Mutating an antibody Fv against a DUF4351 domain-containing protein

Target, a DUF4351 domain-containing protein from Pseudomonadota: MLAERVQIWVKPWIEQGLLQGRREGASLLLCTLLRRRFGDLPEWADARLNAADEAQLGHWADRVLDAPTLDAVFAAPPQGEAGA

Starting Fv, with heavy (HC) and light (LC) chains each numbered sequentially: VH: QVQLTESGPGLVAPSQSLSITCTVSGFSLTSHSDHWVRQPPGKGLEWLVVILPDDDPYYNSALKSRLSISKDNSKSQVFLKMNSLQTDDTAMYYCARGHDMDYWGQGTTLTVSS VL: DIELTQSPATLSVTPGDSVSLSCRASQSVRKSVHWYQQKSHESPRLLIKYASKLMSGIPSRFSGSGSGTDFTLSINSVETEDFGMYFCQQGKAFPYTFGGGTKLEIK

Folding the sequences together gives this model.
């Protein structure tokens, strides 16, 4: 009744907030991991993290533990091939 | 072993263009950025440009109108071009590896003179 | 551009002396200052990254400190191989910039 009407009105906000929260949380976590591995991030790296969508953040997150350098985290993805 | 080697023309006339090459080994240009830095004789260091692994370049804004950088990952080579050379472009030109510039080449001298 | 001011311009010392080299940034670079040594006719060599992280193979008599705008490179008991130029570099923002250098020379 009231709870159901609140869900209808609030659900799009919650879904949007969850998507933004997921993107922002992924960006923050990735930034933390990058700093732990590579130190203070230069502004170009911060700008990329702030501008990226969730798909791009996921791509970089796949690399953060194994990349030899900060630069390698942001390299272009392999052409449809896992690690190589 | 990580190695960077610069090569270029040595002597160039004013108003001409510089083309120099950084050849790297012991690492991949798909995993490390490559920076160019110059040093006029007896003077300090001036950062020129970087090319990132994804080919994205960032230029020193003071020189951006005259600089162009590219690379060939399969040949492990980075190419720097500078147009409209003047005598004050005379310097040692170095390439350096990665965001922390931890390995440098031996440098190549450019003299701009008539 | 972030300007780095190094002082002094020259240090004349005897082997065994301890010295401190200063690098001051025109705005905060947090810890993104790196120190290089350049001997005559050689390319720069990275000594310390991120203000205080000593690179592998660099003698422990070298140390760095600082954060924000003020940074120091210290050499305890200078050895003859240490004479040369020292540059600081900020890696926070493009264009990356270098200080003007400090020349460490024998008295």
């Amino acid at each position: 009744m009231l709870a159901e009407r609140v869900q209808i009105w609030v659900k799009p906000w919650i879904e949007q907030g969850l998507l933004q929260g997921r993107r922002e949380g992924a960006s923050l976590l990735l930034c933390t991991l990058l700093r732990r591995r590579f130190g203070d991030l230069p502004e170009w790296a911060d700008a990329r993290l702030n501008a990226a969508d969730e798909a791009q953040l996921g791509h970089w997150a796949d690399r953060v533990l194994d990349a030899p350098t900060l630069d390698a985290v942001f390299a272009a993805p392999p052409q449809g091939e896992a690690g190589a | 072993q990580v190695q960077l080697t610069e090569s270029g023309p040595g002597l160039v006339a004013p108003s001409q263009s510089l083309s120099i090459t950084c050849t790297v080994s012991g690492f991949s240009l798909t995993s490390h950025s490559d920076h160019w830095v110059r040093q006029p004789p007896g003077k300090g260091l001036e950062w020129l440009v970087v090319i990132l692994p994804d080919d994205d370049p960032y230029y020193n804004s003071a020189l951006k109108s005259r600089l162009s950088i590219s690379k060939d990952n399969s040949k492990s080579q980075v190419f720097l071009k500078m147009n409209s050379l003047q005598t004050d472009d005379t310097a040692m030109y170095y390439c350096a590896r990665g965001h922390d510039m931890d390995y440098w080449g031996q440098g190549t001298t450019l003299t701009v003179s008539s | 551009d972030i300007e780095l001011t190094q002082s002094p311009a020259t240090l004349s010392v005897t082997p065994g002396d301890s010295v401190s080299l200063s690098c001051r940034a025109s705005q905060s670079v947090r810890k993104s200052v790196h120190w290089y040594q350049q001997k005559s006719h050689e390319s720069p060599r990275l000594l310390i990254k991120y203000a205080s992280k000593l690179m592998s193979g660099i003698p422990s008599r070298f140390s760095g400190s600082g954060s924000g705008t003020d940074f120091t490179l210290s050499i305890n008991s200078v050895e003859t191989e240490d004479f040369g130029m020292y540059f600081c570099q900020q890696g926070k923002a493009f264009p990356y910039t270098f200080g003007g250098g400090t020349k460490l020379e024998i008295k």

All structures and outcomes here came from computation, not from laboratory measurement.

1. Were the binder to take on HC P53A, the predicted result would be an improvement in binding. The proline, in CDR-H2, had rested against target D71 and A75, whereas alanine kept only the A75 contact. A smaller residue or a less constrained backbone may have suited this spot. The candidate became the incumbent, the design on which further mutations were made.

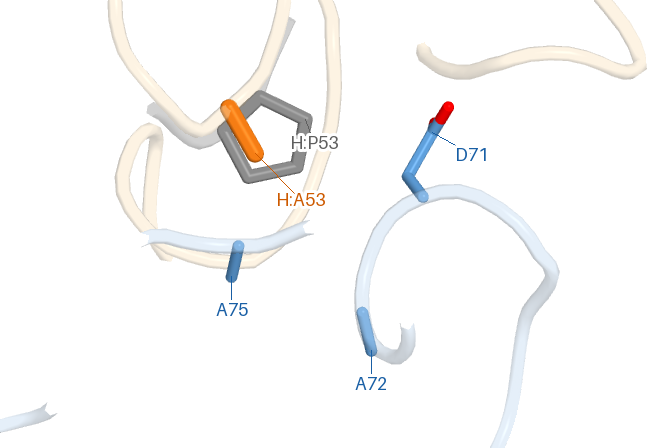
HC P53A near target D71, A72 and A75, with the old side chain gray, the new one orange and target residues blue. Dashes in these pictures mark polar contacts in a single prediction; the discussion ignores those that don't recur across predictions.

2. With LC F94L in place, the binder was predicted to outbind the incumbent. Leucine, like phenylalanine, lay against target W44 from CDR-L3. Nearby, LC Y96 gained a hydrogen bond to W44, while LC A93 eased away from target E43. The smaller side chain perhaps let the tyrosine reach the tryptophan. The mutation was kept.

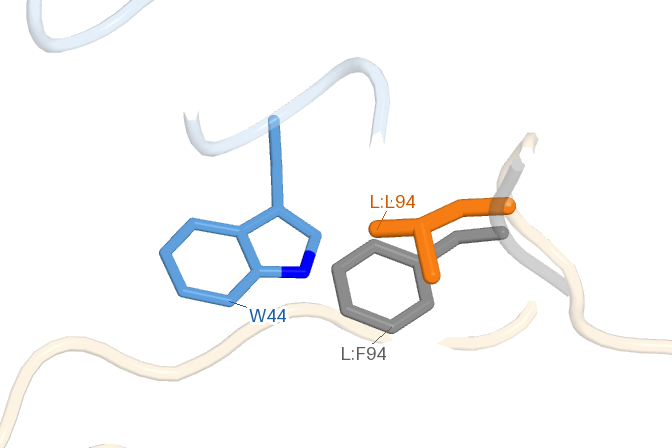
LC F94L beside target W44.

3. In the prediction, LC K31L + LC Y96S made the binder bind the target far worse. Leucine in CDR-L1 preserved the backbone hydrogen bond to target D40, but serine lost the tyrosine's bond to target W44. The pose shifted, and packing lapsed between LC L94 and W44 and between LC K92 and target E43. The contacts pointed toward the serine, although the pairing left that unproven.

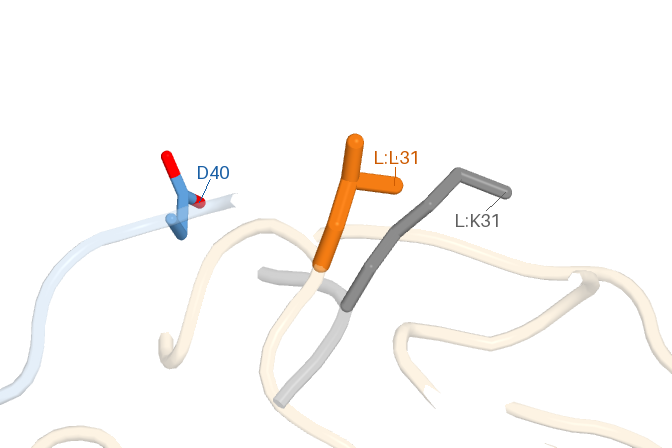
LC K31L beside target D40.

4. According to the prediction, LC Y96L made the binder much worse at holding the target. No reliable complex emerged, so the new contacts were unknown. Leucine lacks the ring and hydroxyl with which tyrosine had reached and hydrogen-bonded to target W44, a plausible cause of the decline.

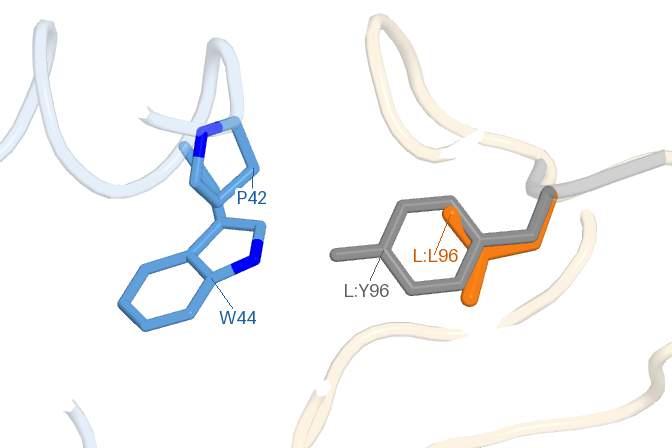
LC Y96L overlaid on the earlier pose, with target P42 and W44.

5. The binder bearing LC Y96M fell far below the incumbent in predicted binding. Methionine found no lasting contact in place of the bond to target W44. LC L94 gained a backbone hydrogen bond to target E43 but left W44, and LC K92 stopped packing against E43. A flexible hydrophobic side chain apparently could not replace the tyrosine, which stayed.

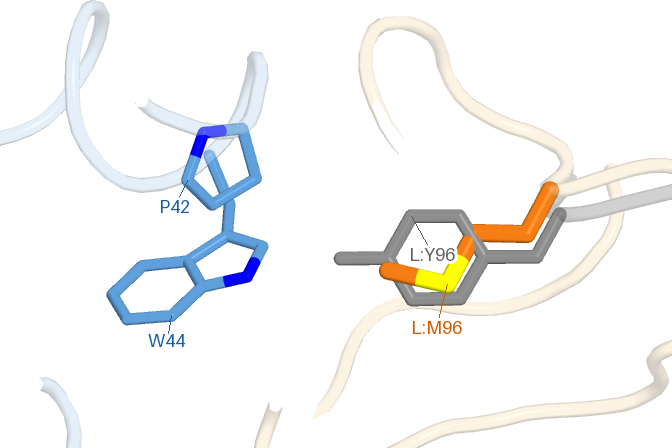
LC Y96M near target P42 and W44.

6. Were the binder to take on HC L52Y, a large loss of binding would be expected. The CDR-H2 leucine had nestled against target W44 and R48, and the tyrosine variant could not be placed with confidence. Crowding by the larger ring was a possible reason, but there were no contacts to confirm it.

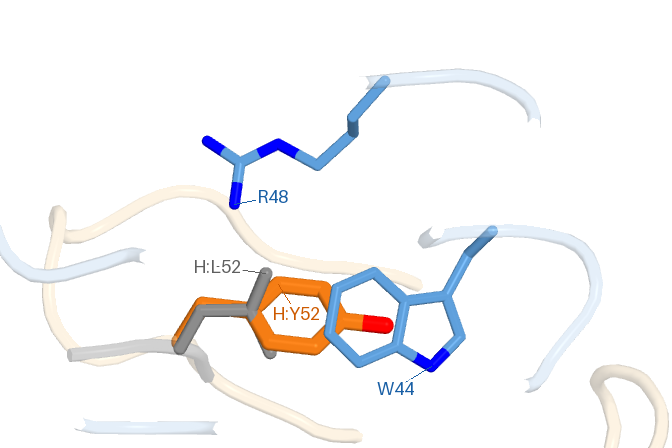
HC L52Y overlaid on the earlier pose, with target W44 and R48.

7. With HC H99F + LC A93N in place, the modelled binder fell far short of the incumbent. In CDR-H3, histidine had packed against target P42 and L70. Phenylalanine met target W44, L70, D71 and F74 and kept the backbone hydrogen bond to D71. Asparagine, like alanine, only grazed target E43. Despite other added contacts, LC Y50 lost its bond to the target F38 backbone and LC K92 its packing against E43. Neither mutation could be blamed alone.

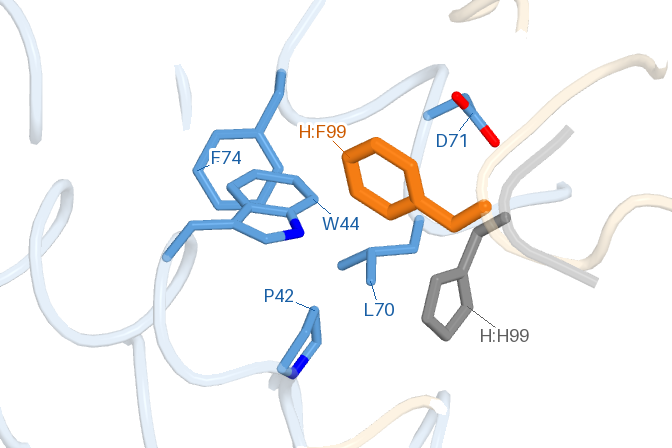
HC H99F among target P42, W44, L70, D71 and F74.

8. As computed, HC S31R + LC G91Y made the binder bind far worse. Arginine in CDR-H1 simply retained the backbone hydrogen bond with target A72. Where glycine had skimmed target P42, tyrosine packed against it and bonded to the target D40 backbone, while LC Y50 lost its own bond there. The new ring may have displaced a useful interaction, though the contacts hardly explained so large a drop.

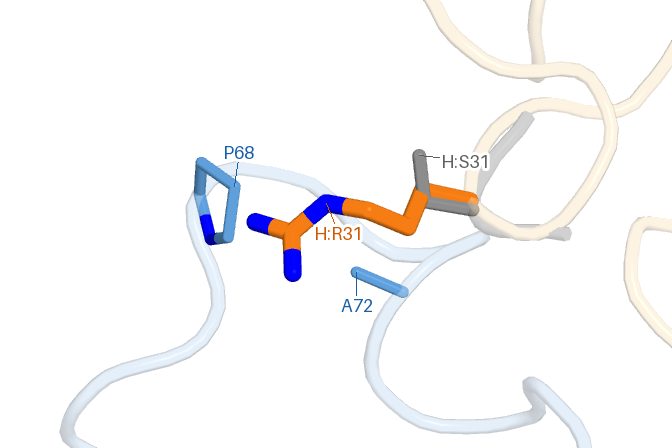
HC S31R near target P68 and A72.

9. According to the prediction, HC S33F + LC G91N made the binder better at holding the target. Phenylalanine in CDR-H1 gave up serine's side-chain hydrogen bond to target D71, kept the backbone one, and packed against target W44, D71 and F74. Asparagine, like glycine, scarcely reached target P42. HC Y58 gained contact with target R48, while LC K31 lost its bond to target D40 and LC K92 its packing against target E43. Covering the aromatic patch was the likelier benefit, but neither mutation was tested alone. Both were carried forward.

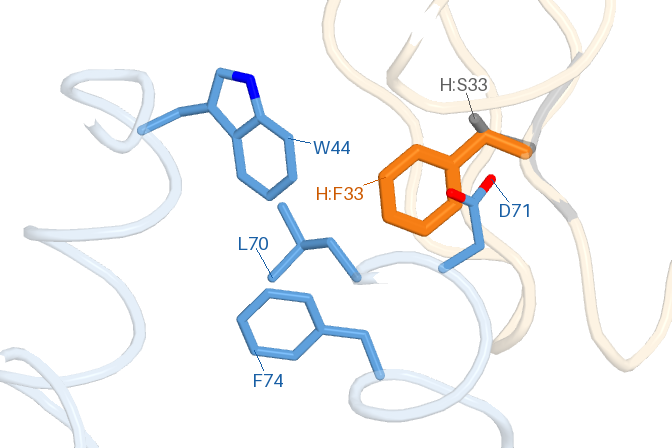
HC S33F among target W44, L70, D71 and F74.

10. The binder bearing LC A93G was predicted to perform about like the new incumbent. Both residues only brushed target E43, suggesting that the methyl group mattered little. LC K92 regained its packing against E43 as HC Y58 lost its contact with target R48. The mutation was not kept.

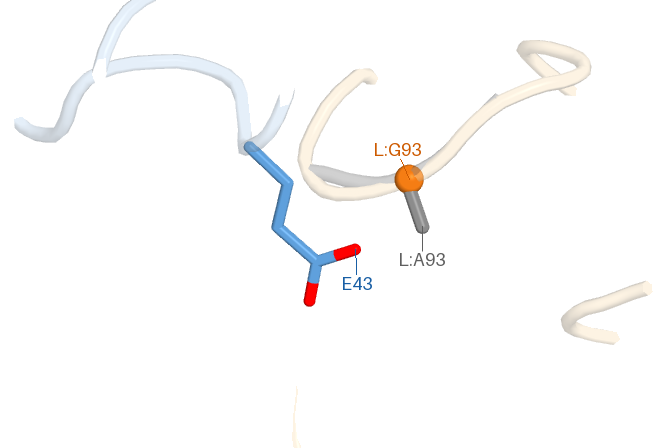
LC A93G beside target E43.

11. Were the binder to take on HC D54Q, the computed result would be a large loss of binding. The CDR-H2 aspartate had formed a salt bridge with target R48 and touched target A76. Glutamine hydrogen-bonded to R48 and to the backbone of target F74 and A75, and packed against A75 and A76. These neutral contacts apparently could not make up for the missing negative charge.

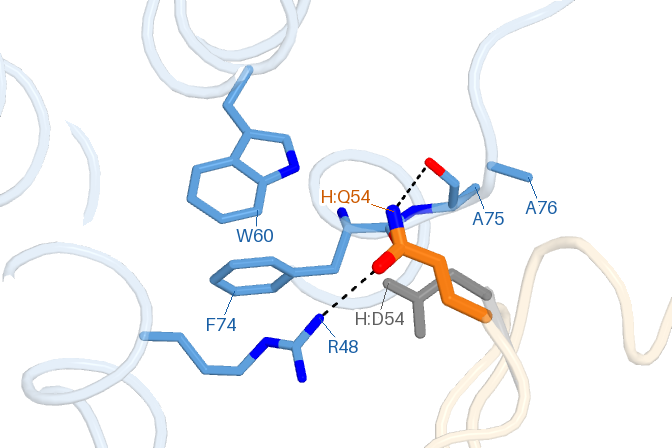
HC D54Q near target R48, F74, A75 and A76.

12. With HC F33Y in place, the binder was predicted to underperform the incumbent. Tyrosine maintained the contacts with target W44 and D71 but lost target F74, and renewed packing of LC K92 against target E43 did not compensate. The added hydroxyl was probably a poor fit for this largely nonpolar patch, and phenylalanine stayed.

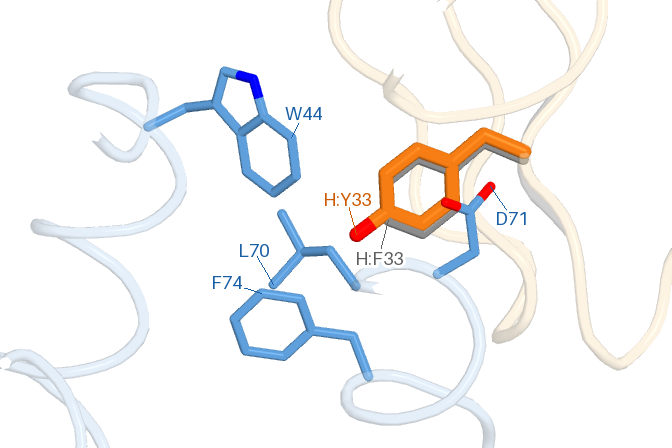
HC F33Y among target W44, L70, D71 and F74.

13. In the model, HC L52F + LC L94F made the binder bind far worse. Both rings kept the leucines' partners, target W44 and R48 for the first and W44 for the second. Some contacts formed elsewhere, but HC F33 lost target F74, HC D54 lost target A76 and HC Y58 lost W44. Extra bulk around the tryptophan may have displaced its neighbors, in keeping with earlier results at both positions.

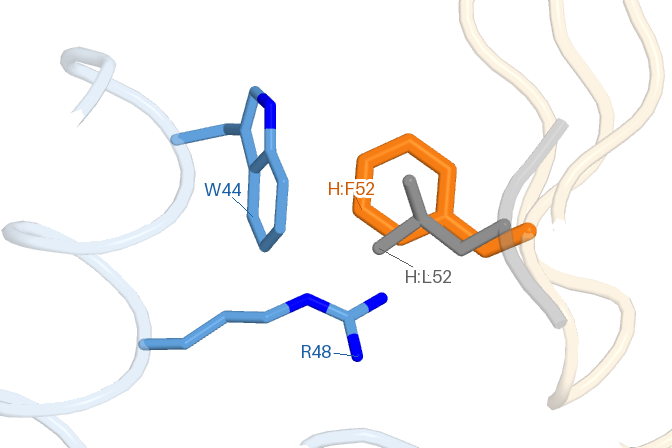
HC L52F beside target W44 and R48.

14. According to the prediction, HC T30Y left the binder about as good at holding the target. The CDR-H1 threonine had made only glancing contact with target A75, while tyrosine reached target E81, near the end of the chain. This peripheral contact seemed to add little, and the incumbent stood.

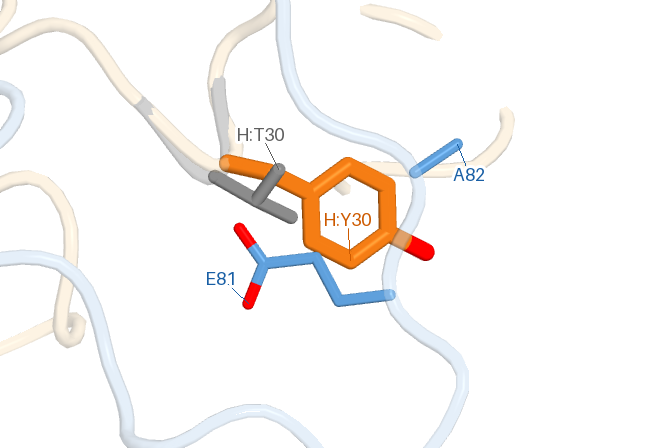
HC T30Y near target E81 and A82.

15. The binder bearing HC A53K greatly underperformed the incumbent in the prediction. Alanine had sat against target A75, and lysine yielded no dependable pose. A long, charged side chain may not have fitted where alanine had already improved on proline.

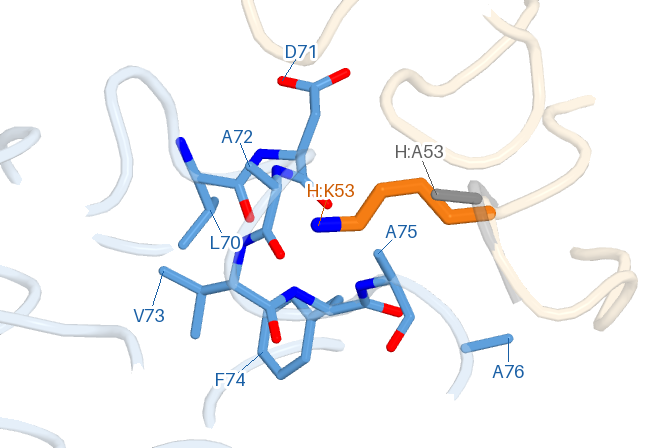
HC A53K overlaid on the earlier pose, with target L70 through A76.

16. Were the binder to take on HC L52I + HC D56M, essentially no change in binding would be expected. Isoleucine stayed against target W44 and traded target R48 for F74. Methionine gave up the aspartate's salt bridge with R48, and HC Y58 also left that arginine, while HC D54 gained a backbone bond with F74. The HC D56 bridge thus seemed dispensable, unless the new contacts offset its loss. Neither mutation was kept.

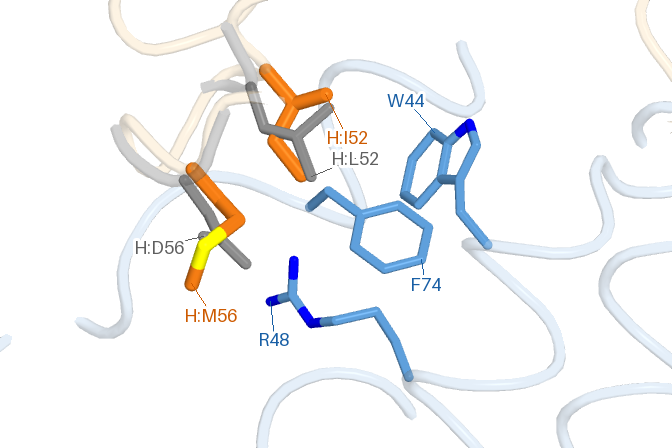
HC L52I + HC D56M near target W44, R48 and F74.

17. With HC L52Y + LC K92L in place, predicted binding fell far below that of the incumbent, and no trustworthy pose was found. The mutations removed the leucine lying against target W44 and R48 and the lysine salt-bridged to target E43. Because HC L52Y alone had done similar damage earlier, the cost of losing the lysine could not be judged.

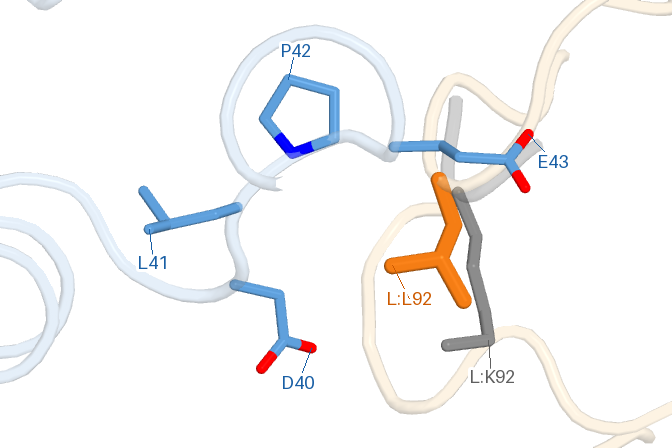
LC K92L near target D40, L41, P42 and E43.

18. As modelled, HC T30L + HC D54P made the binder bind far worse. Leucine, like threonine, remained at the fringe near target A75. Proline kept contact with target A76 but lost the salt bridge to target R48. HC A53 exchanged its A75 packing for a backbone bond to R48, HC L52 left R48, and HC F33 left target F74. The lost charge was again a likely cause, though proline's rigidity or the leucine could have contributed.

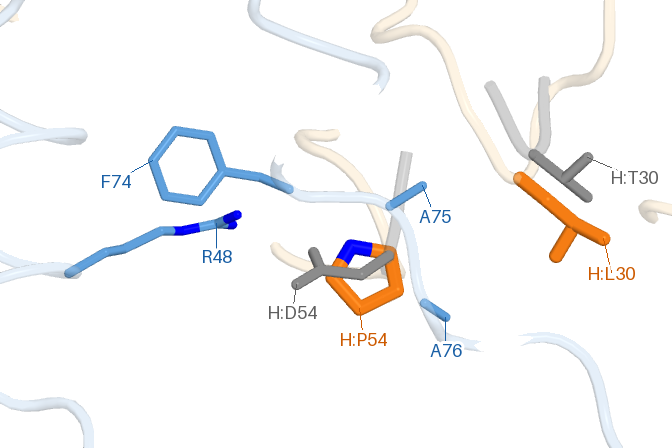
HC T30L + HC D54P near target R48, F74, A75 and A76.

The best design overall was candidate 9, carrying HC S33F + HC P53A + LC G91N + LC F94L. It was predicted to bind far better than the starting Fv, with a confidently modelled interface.

Final sequence: VH: QVQLTESGPGLVAPSQSLSITCTVSGFSLTSHFDHWVRQPPGKGLEWLVVILADDDPYYNSALKSRLSISKDNSKSQVFLKMNSLQTDDTAMYYCARGHDMDYWGQGTTLTVSS VL: DIELTQSPATLSVTPGDSVSLSCRASQSVRKSVHWYQQKSHESPRLLIKYASKLMSGIPSRFSGSGSGTDFTLSINSVETEDFGMYFCQQNKALPYTFGGGTKLEIK

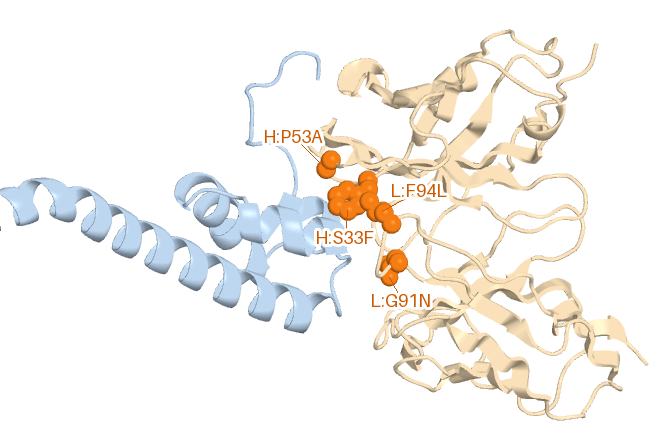
The final complex, with the target pale blue, the binder pale orange and side chains that differ from the start as orange spheres.

The predictions favored a binder that surrounded target W44 with side chains of the right size: phenylalanine at HC 33, which also reached target F74, aliphatic residues at HC 52 and LC 94, and a hydrogen-bonding tyrosine at LC 96. They also favored a small residue at HC 53 against target A75 and a negative charge at HC 54 facing target R48, which HC D56 and Y58 contacted too. The backbones of HC F33 and H99 held target D71, LC Y50 bonded to the backbone of target F38 and D40, and LC R30 and K92 paired with target D40 and E43, respectively.

The changes to avoid, by these predictions, were aromatic residues at HC 52 or LC 94, tyrosine at HC 33, lysine at HC 53, and replacement of HC D54 or LC Y96. HC H99F and LC G91Y were suspect, though tested only in pairs, while single mutations at HC 30 and LC 93 made little difference. Added contacts often accompanied weaker predicted binding, so fit and charge seemed the better guides.